User: The target is the bacterial transcriptional repressor SdpR: MDESTLMRIAKAIADPTRFAILKAIASREEISCGQLAELFPIAQATVSHHLNVLMNAGLVEMRKQGQHHYFRLQRKAVRLFGEWLLRSLAAEAPDTQATSAHVSRENIPSEGG
The starting binder is a nanobody, numbered sequentially: DVQLQESGGGSVQAGGSLTLSCTASGLTKFISYMGWYRQAPGKERELIATITAKGTAKYKDSVQGRFIITRDNTGDNTKSTVTLQMNRLKPEDTAVYYCNTYDILLGEDTWGQGTRVTVSS

Computed backbone of the complex, before any changes:
């Protein structure tokens, strides 16, 4: 997962309405736009807009069945984003830098000495 | 904050009807469900009816066809009245009935104080 995709995901989930829609999708195997619109006091066209943003971020996949569109969560994308977030921001503080101190170049060993 | 107030509980003979009412305030667009739970003496609280923001109702099998949930949202949807029309009541319907909201953004329930319904044979 490249950096531009990670940033697109971050932007997609930053909207409270869009995140709530994403949670509704996550609570089911699949859900239609009409079913999503039942959960919120917003127009179905507004739900469709949020779904397009989520699909463009790779968080939601759409499947057609007749005239109905069904949406499901891309759980791998969510997991990869979460792992990246934890690795980037929730890792232990740098004062436990045994590995970085170990690779320091300031102590250049002499060749034979 | 969401605030809920139930009314309409009381005593009725089997076969009778009661209407429960719940007035809600402080609602946000993230209140995706409202509903009624009940708790009979010595039993766990159980979900009996839900209604979505757009008014789609669902019922537990034991009350399907006898109970009707409706929701009337007012103004900018920050206030709502949810009713439960209970028909053909049975002694088994005796319980404390709780109004509930579910905020899907936060994943949190809010509960009313409950209203007691007693159905005598």
């Amino acid at each position: 997962m490249d950096e531009s995709t990670l940033m697109r995901i971050a932007k997609a989930i930053a909207d409270p309405t869009r995140f709530a829609i994403l949670k509704a999708i996550a609570s089911r195997e699949e859900i239609s736009c009409g079913q999503l619109a039942e959960l919120f006091p917003i127009a179905q066209a507004t739900v469709s807009h949020h779904l397009n943003v989520l699909m463009n971020a790779g968080l939601v996949e759409m499947r057609k069945q007749g005239q109905h569109h069904y949406f499901r969560l891309q759980r791998k994308a969510v997991r990869l984003f979460g792992e990246w977030l934890l690795r980037s921001l929730a890792a232990e503080a740098p004062d436990t830098q045994a590995t970085s101190a170990h690779v320091s170049r300031e102590n250049i060993p002499s060749e034979g000495g | 904050d969401v605030q809920l107030q139930e009314s309409g509980g009381g005593s009725v003979q089997a076969g009778g009807s009661l209407t429960l009412s719940c007035t809600a305030s402080g609602l946000t667009k993230f209140i995706s469900y409202m509903g009624w739970y009940r708790q009979a003496p010595g039993k766990e609280r159980e979900l009996i009816a839900t209604i979505t923001a757009k008014g789609t109702a669902k019922y537990k099998d034991s009350v399907q066809g006898r109970f009707i949930i409706t929701r009337d949202n007012t103004g900018d949807n920050t206030k709502s009245t949810v009713t439960l029309q209970m028909n053909r009541l049975k002694p088994e319907d005796t319980a404390v009935y709780y109004c509930n909201t579910y905020d899907i953004l936060l994943g949190e329930d809010t509960w009313g104080q409950g209203t007691r319904v007693t159905v005598s044979s």

Model: All structures and binding effects here are computed, not measured.

User: Binder Leu105 in CDR3 packs against target Pro16, Phe19 and Ala20, and its backbone hydrogen-bonds to Lys23. After L105R, is binding predicted to be more or less avid?

Model: Much less avid, it seems. No reliable pose emerges, probably because charged arginine suits this nonpolar helical patch poorly.

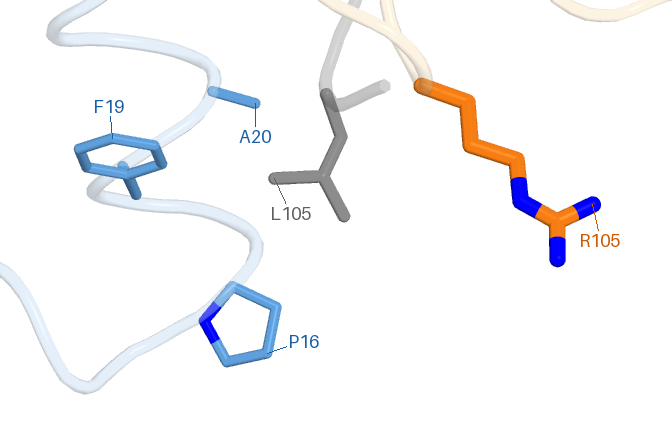
L105R beside target Pro16, Phe19 and Ala20, with the old side chain gray, the new one orange and target residues blue. Here and below, any dashes link polar atoms that lie close in one sampled model; some don't hold up in repeat predictions, and the text doesn't count them.

User: In CDR2, Thr52 hydrogen-bonds to target Glu38, and Lys54 to the backbone of Ala37, Glu38, Phe40 and Ile42. Does T52I + K54F leave the target bound more firmly in the model?

Model: No, far less firmly, with no convincing placement. Neither new side chain can hydrogen-bond, which may matter, but their effects cannot be separated.

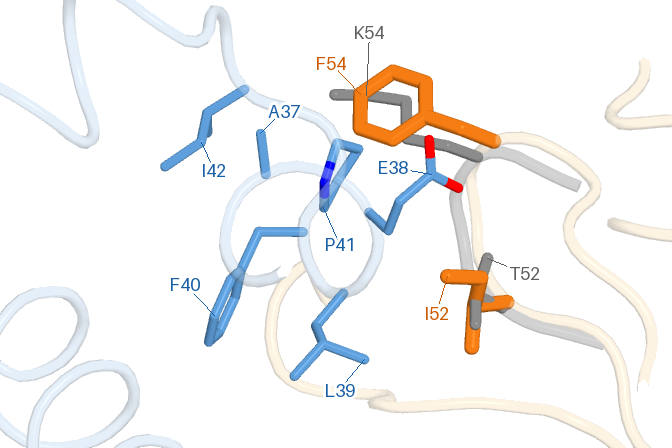
T52I + K54F overlaid on the earlier pose, near target Ala37 through Ile42.

User: Ile31 in CDR1 only grazes target Leu39. Tell me whether I31Y affects predicted binding.

Model: It seems to: binding weakens sharply, and the pose becomes uncertain. So faint a contact does not explain this; perhaps the ring distorts CDR1.

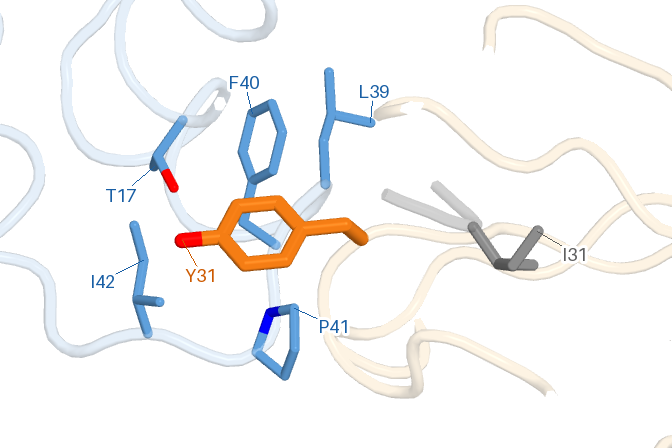
I31Y overlaid on the earlier pose, near target Thr17, Leu39 and Phe40.

User: Binder Ile104 rests on target Ala24 and Phe40 and bonds to Lys23 through its backbone, beside Leu105 on its nonpolar patch. In the model, does I104E + L105I tighten or loosen the complex?

Model: It loosens it greatly, leaving no dependable pose. Burying glutamate could be costly, and isoleucine may fit differently from leucine.

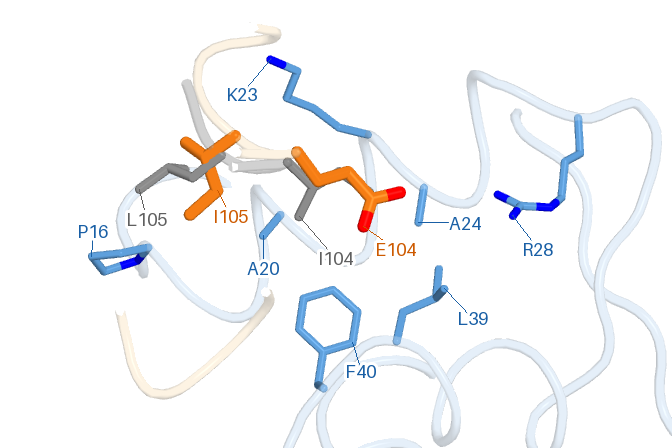
I104E + L105I overlaid on the earlier pose, near target Ala20, Lys23, Ala24 and Phe40.

User: Thr52 hydrogen-bonds to both the side chain and backbone of target Glu38. After T52V, is predicted binding more or less avid?

Model: More avid, it seems, making this the best design so far. Valine gives up those bonds but packs against target Glu38 and Leu39. It is about threonine's size, and the added nonpolar contact may outweigh the loss.

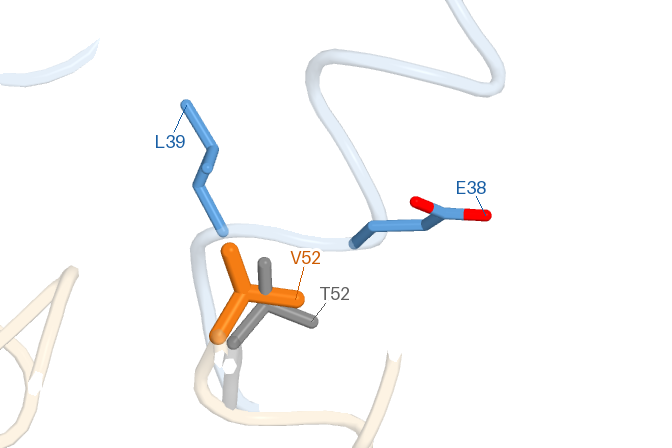
T52V beside target Glu38 and Leu39.

User: Val52 now lies against target Glu38 and Leu39, Ala53 touches Phe40, and Leu106 brushes Lys23. Does V52T + A53Y + L106M give a firmer modelled hold than the best design so far?

Model: Yes, firmer, and all three edits carry forward. Thr52 regains its hydrogen bonds and still touches target Leu39, which binder Ser32 now reaches too. Tyr53 covers target Leu39, Phe40 and Pro41 and bonds to Glu38 backbone to backbone, while Met106 remains peripheral. The ring's broader packing is a plausible cause, though it is not isolated.

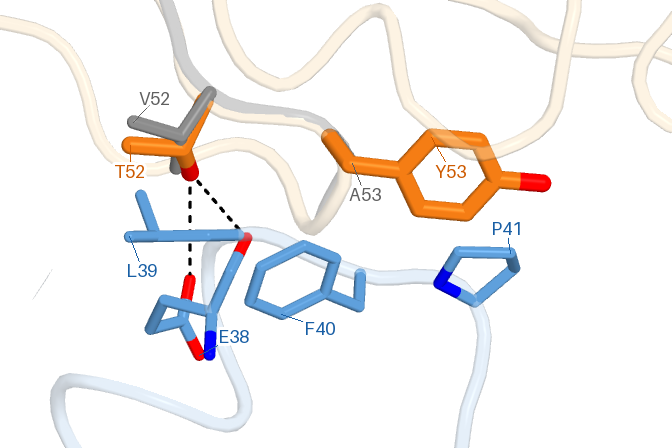
V52T + A53Y beside target Glu38, Leu39, Phe40 and Pro41.

User: Gly55 scarcely meets target Glu38, while Thr56 hydrogen-bonds to it. Tell me whether G55S + T56S affects predicted binding.

Model: It seems to: binding improves, and this becomes the best design so far. Ser55 still hardly reaches target Glu38, and Ser56 packs against it without the hydrogen bond. These contacts do not explain the gain.

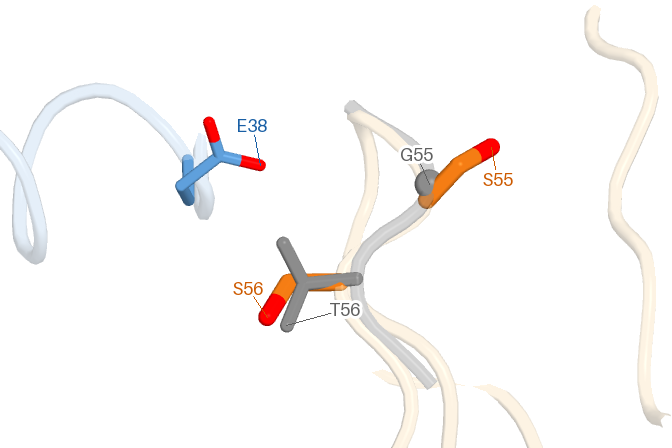
G55S + T56S beside target Glu38.

User: Lys54 bonds to the target backbone at Ala37, Glu38 and Ile42, Ser55 skims Glu38, and Leu105 covers Pro16, Phe19 and Ala20. Does K54N + S55T + L105V tighten or loosen the modelled complex?

Model: It loosens it severely, and the binder cannot be placed with confidence. Asparagine and valine are shorter than the residues they replace, so either may fall short of its partners.

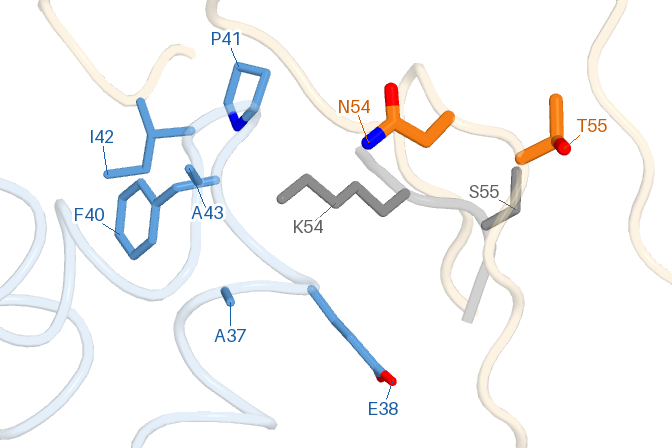
K54N + S55T near target Ala37, Glu38 and Ile42.

User: Met106 only brushes target Lys23, next to Leu105 on the helix. After L105G + M106F, is predicted binding more or less avid?

Model: Far less avid, it seems, with no trustworthy pose. Glycine removes the packing side chain and makes the loop more flexible, a likely cause, although phenylalanine may contribute.

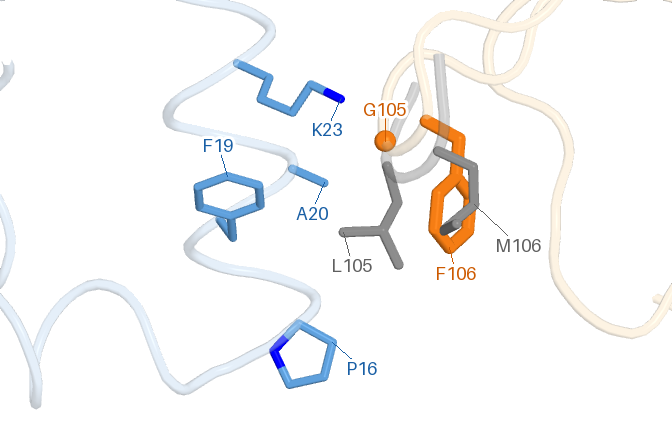
L105G + M106F near target Pro16, Phe19, Ala20 and Lys23.

User: Ser32 in CDR1 touches target Leu39 and hydrogen-bonds to its backbone. Does S32R leave the target more firmly bound in the model?

Model: No, much less firmly, and no clear arrangement emerges. Arginine is probably too bulky for a spot where a small hydroxyl reaches the target backbone.

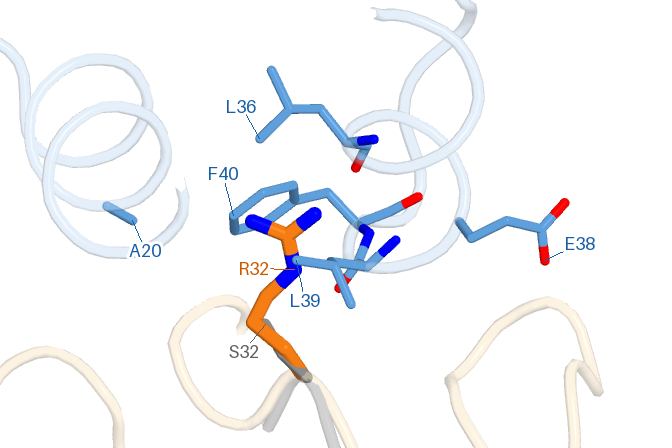
S32R overlaid on the earlier pose, near target Glu38, Leu39 and Phe40.

User: Lys54 bonds to the target backbone and packs on Ala37 and Glu38, while Leu105 spans Pro16, Phe19 and Ala20. Tell me whether K54R + L105I affects predicted binding.

Model: It seems to: binding weakens greatly. Arg54 keeps the hydrogen bonds but stops packing on target Ala37. Ile105 holds target Ala20 and Lys23 but loses Pro16 and Phe19. Binder Ile104 gains packing on Ala20 and Lys23, while Ser32 loses its bond to Leu39. Reduced coverage of the helix may matter, though either edit could be responsible.

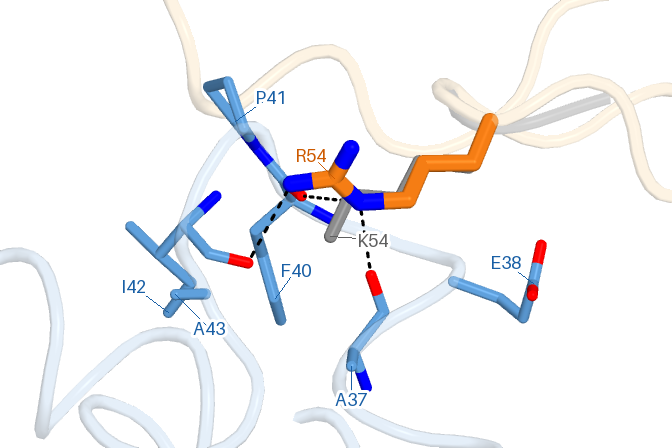
K54R beside target Ala37, Glu38 and Ile42.

User: Lys29 hydrogen-bonds to target Thr17 and touches Pro41, Ser32 bonds to Leu39, and Ser55 grazes Glu38. Does K29Y + S32I + S55R tighten or loosen the modelled complex?

Model: It loosens it markedly. Tyr29 packs on target Thr17, Pro41 and Ile42, and Ile32 on Leu39 and Phe40, but both hydrogen bonds vanish. Arg55 finds no lasting partner. Binder Ile104 gains packing, whereas Thr52 loses its own and Tyr53 loses its backbone bond. The new nonpolar contacts apparently cannot make up for a disturbed CDR2 and lost bonds.

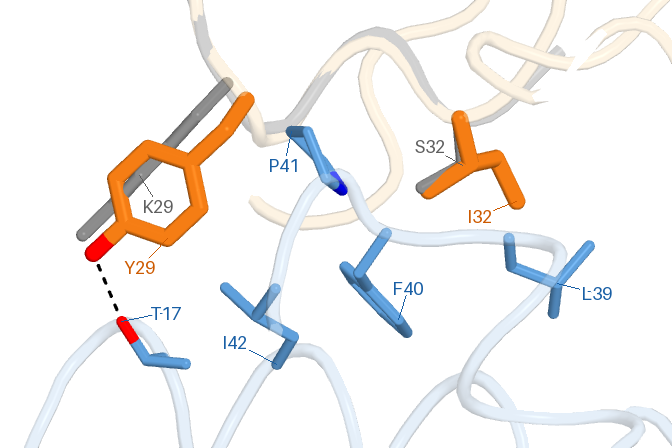
K29Y + S32I beside target Thr17, Leu39, Phe40, Pro41 and Ile42.

User: Tyr53 covers target Leu39, Phe40 and Pro41. After Y53K, is predicted binding more or less avid?

Model: Much less avid, it seems, without a credible pose. A flexible, charged lysine is probably a poor match for this nonpolar stretch.

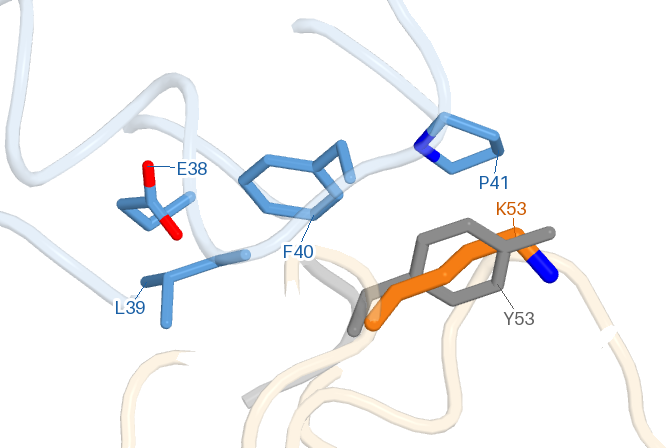
Y53K overlaid on the earlier pose, near target Glu38 through Pro41.

User: Tyr53 lies on that same stretch, Ile104 on target Ala24 and Phe40, and Leu105 on the helix. Does Y53L + I104V + L105F bind more firmly in the model?

Model: No, far less firmly, although Leu53 and Phe105 keep their predecessors' partners. Val104 packs on target Ala20 and Ala24 but loses Phe40 and its backbone bond to Lys23. Binder Thr52 and Lys54 gain hydrogen bonds, but framework Asn77 leaves target Pro41, and binder Lys58 approaches the similarly charged target Arg28. The lost contacts and repulsion may both count.

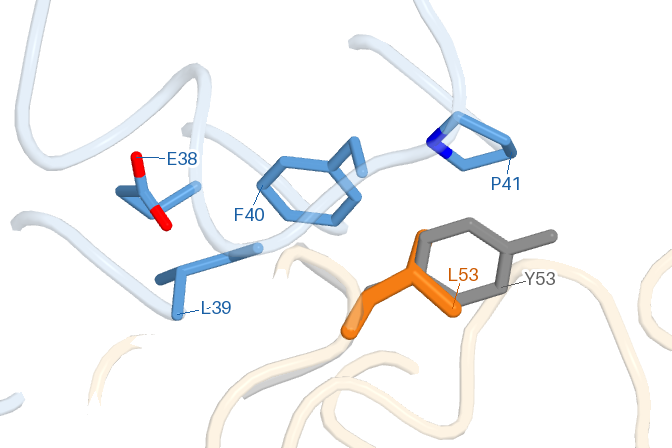
Y53L beside target Glu38 through Pro41.

User: Ser32 and Tyr53 both touch target Leu39, and Ser55 skims Glu38. Tell me whether S32E + Y53L + S55H affects predicted binding.

Model: It seems to: binding weakens drastically, and the pose is unresolved. Glutamate cannot donate serine's hydrogen bond and brings negative charge near target Glu38, though the other edits may share responsibility.

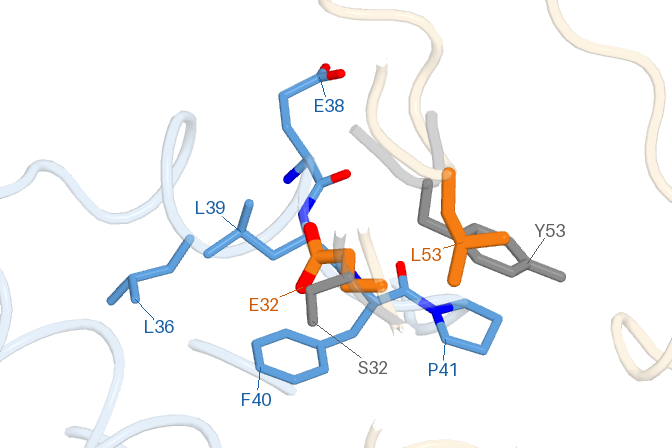
S32E + Y53L overlaid on the earlier pose, near target Glu38, Leu39 and Phe40.

User: Lys29 hydrogen-bonds to target Thr17 and Tyr33 to Arg28, while Tyr33 and Tyr53 both pack on Leu39. Does K29L + Y33L + Y53A tighten or loosen the modelled complex?

Model: It loosens it greatly, with no reliable placement. Two hydrogen-bonding side chains disappear and position 53 shrinks. The starting design also has Ala53, so the CDR1 edits look more suspect.

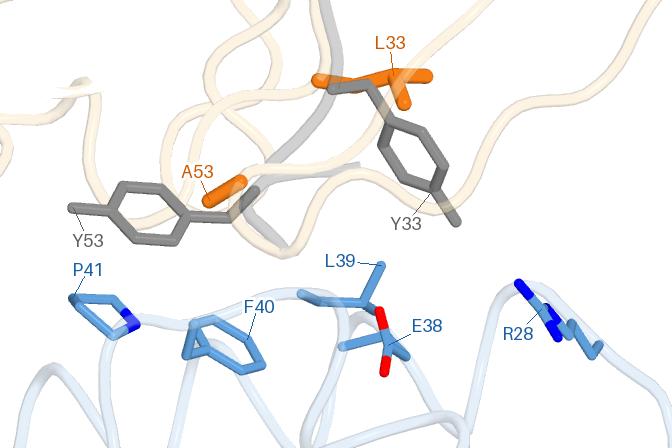
Y33L + Y53A overlaid on the earlier pose, near target Arg28, Leu39 and Phe40.

User: Which candidate is best overall?

Model: The one carrying A53Y + G55S + T56S + L106M, with Thr52 restored. It has a confident modelled interface and is predicted to bind far better than the start: DVQLQESGGGSVQAGGSLTLSCTASGLTKFISYMGWYRQAPGKERELIATITYKSSAKYKDSVQGRFIITRDNTGDNTKSTVTLQMNRLKPEDTAVYYCNTYDILMGEDTWGQGTRVTVSS

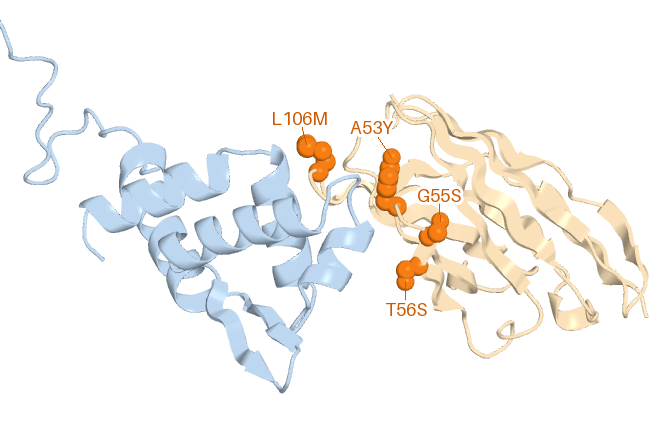
The final complex, with the target pale blue, the binder pale orange and side chains that differ from the start as orange spheres.

User: What does this target want from a binder?

Model: The predictions favor nonpolar cover on the target's helix, from binder Phe30 on Pro16, Thr17 and Ala20, Leu105 on Pro16, Phe19 and Ala20, and Ile104 on Ala24 and Phe40. Every candidate replacing Leu105 fares much worse, though only arginine appears alone.

Along target Ala37 through Ile42, they favor threonine or valine at binder position 52, tyrosine at 53, lysine reaching the backbone from 54, and serines at 55 and 56. In CDR1, they favor keeping Ile31 and the hydrogen bonds from Lys29, Ser32 and Tyr33 to target Thr17, Leu39 and Arg28, respectively.

They argue against charge at binder positions 53 and 105, bulky replacements at 31 and 32, and trading CDR1's hydrogen bonds for extra packing.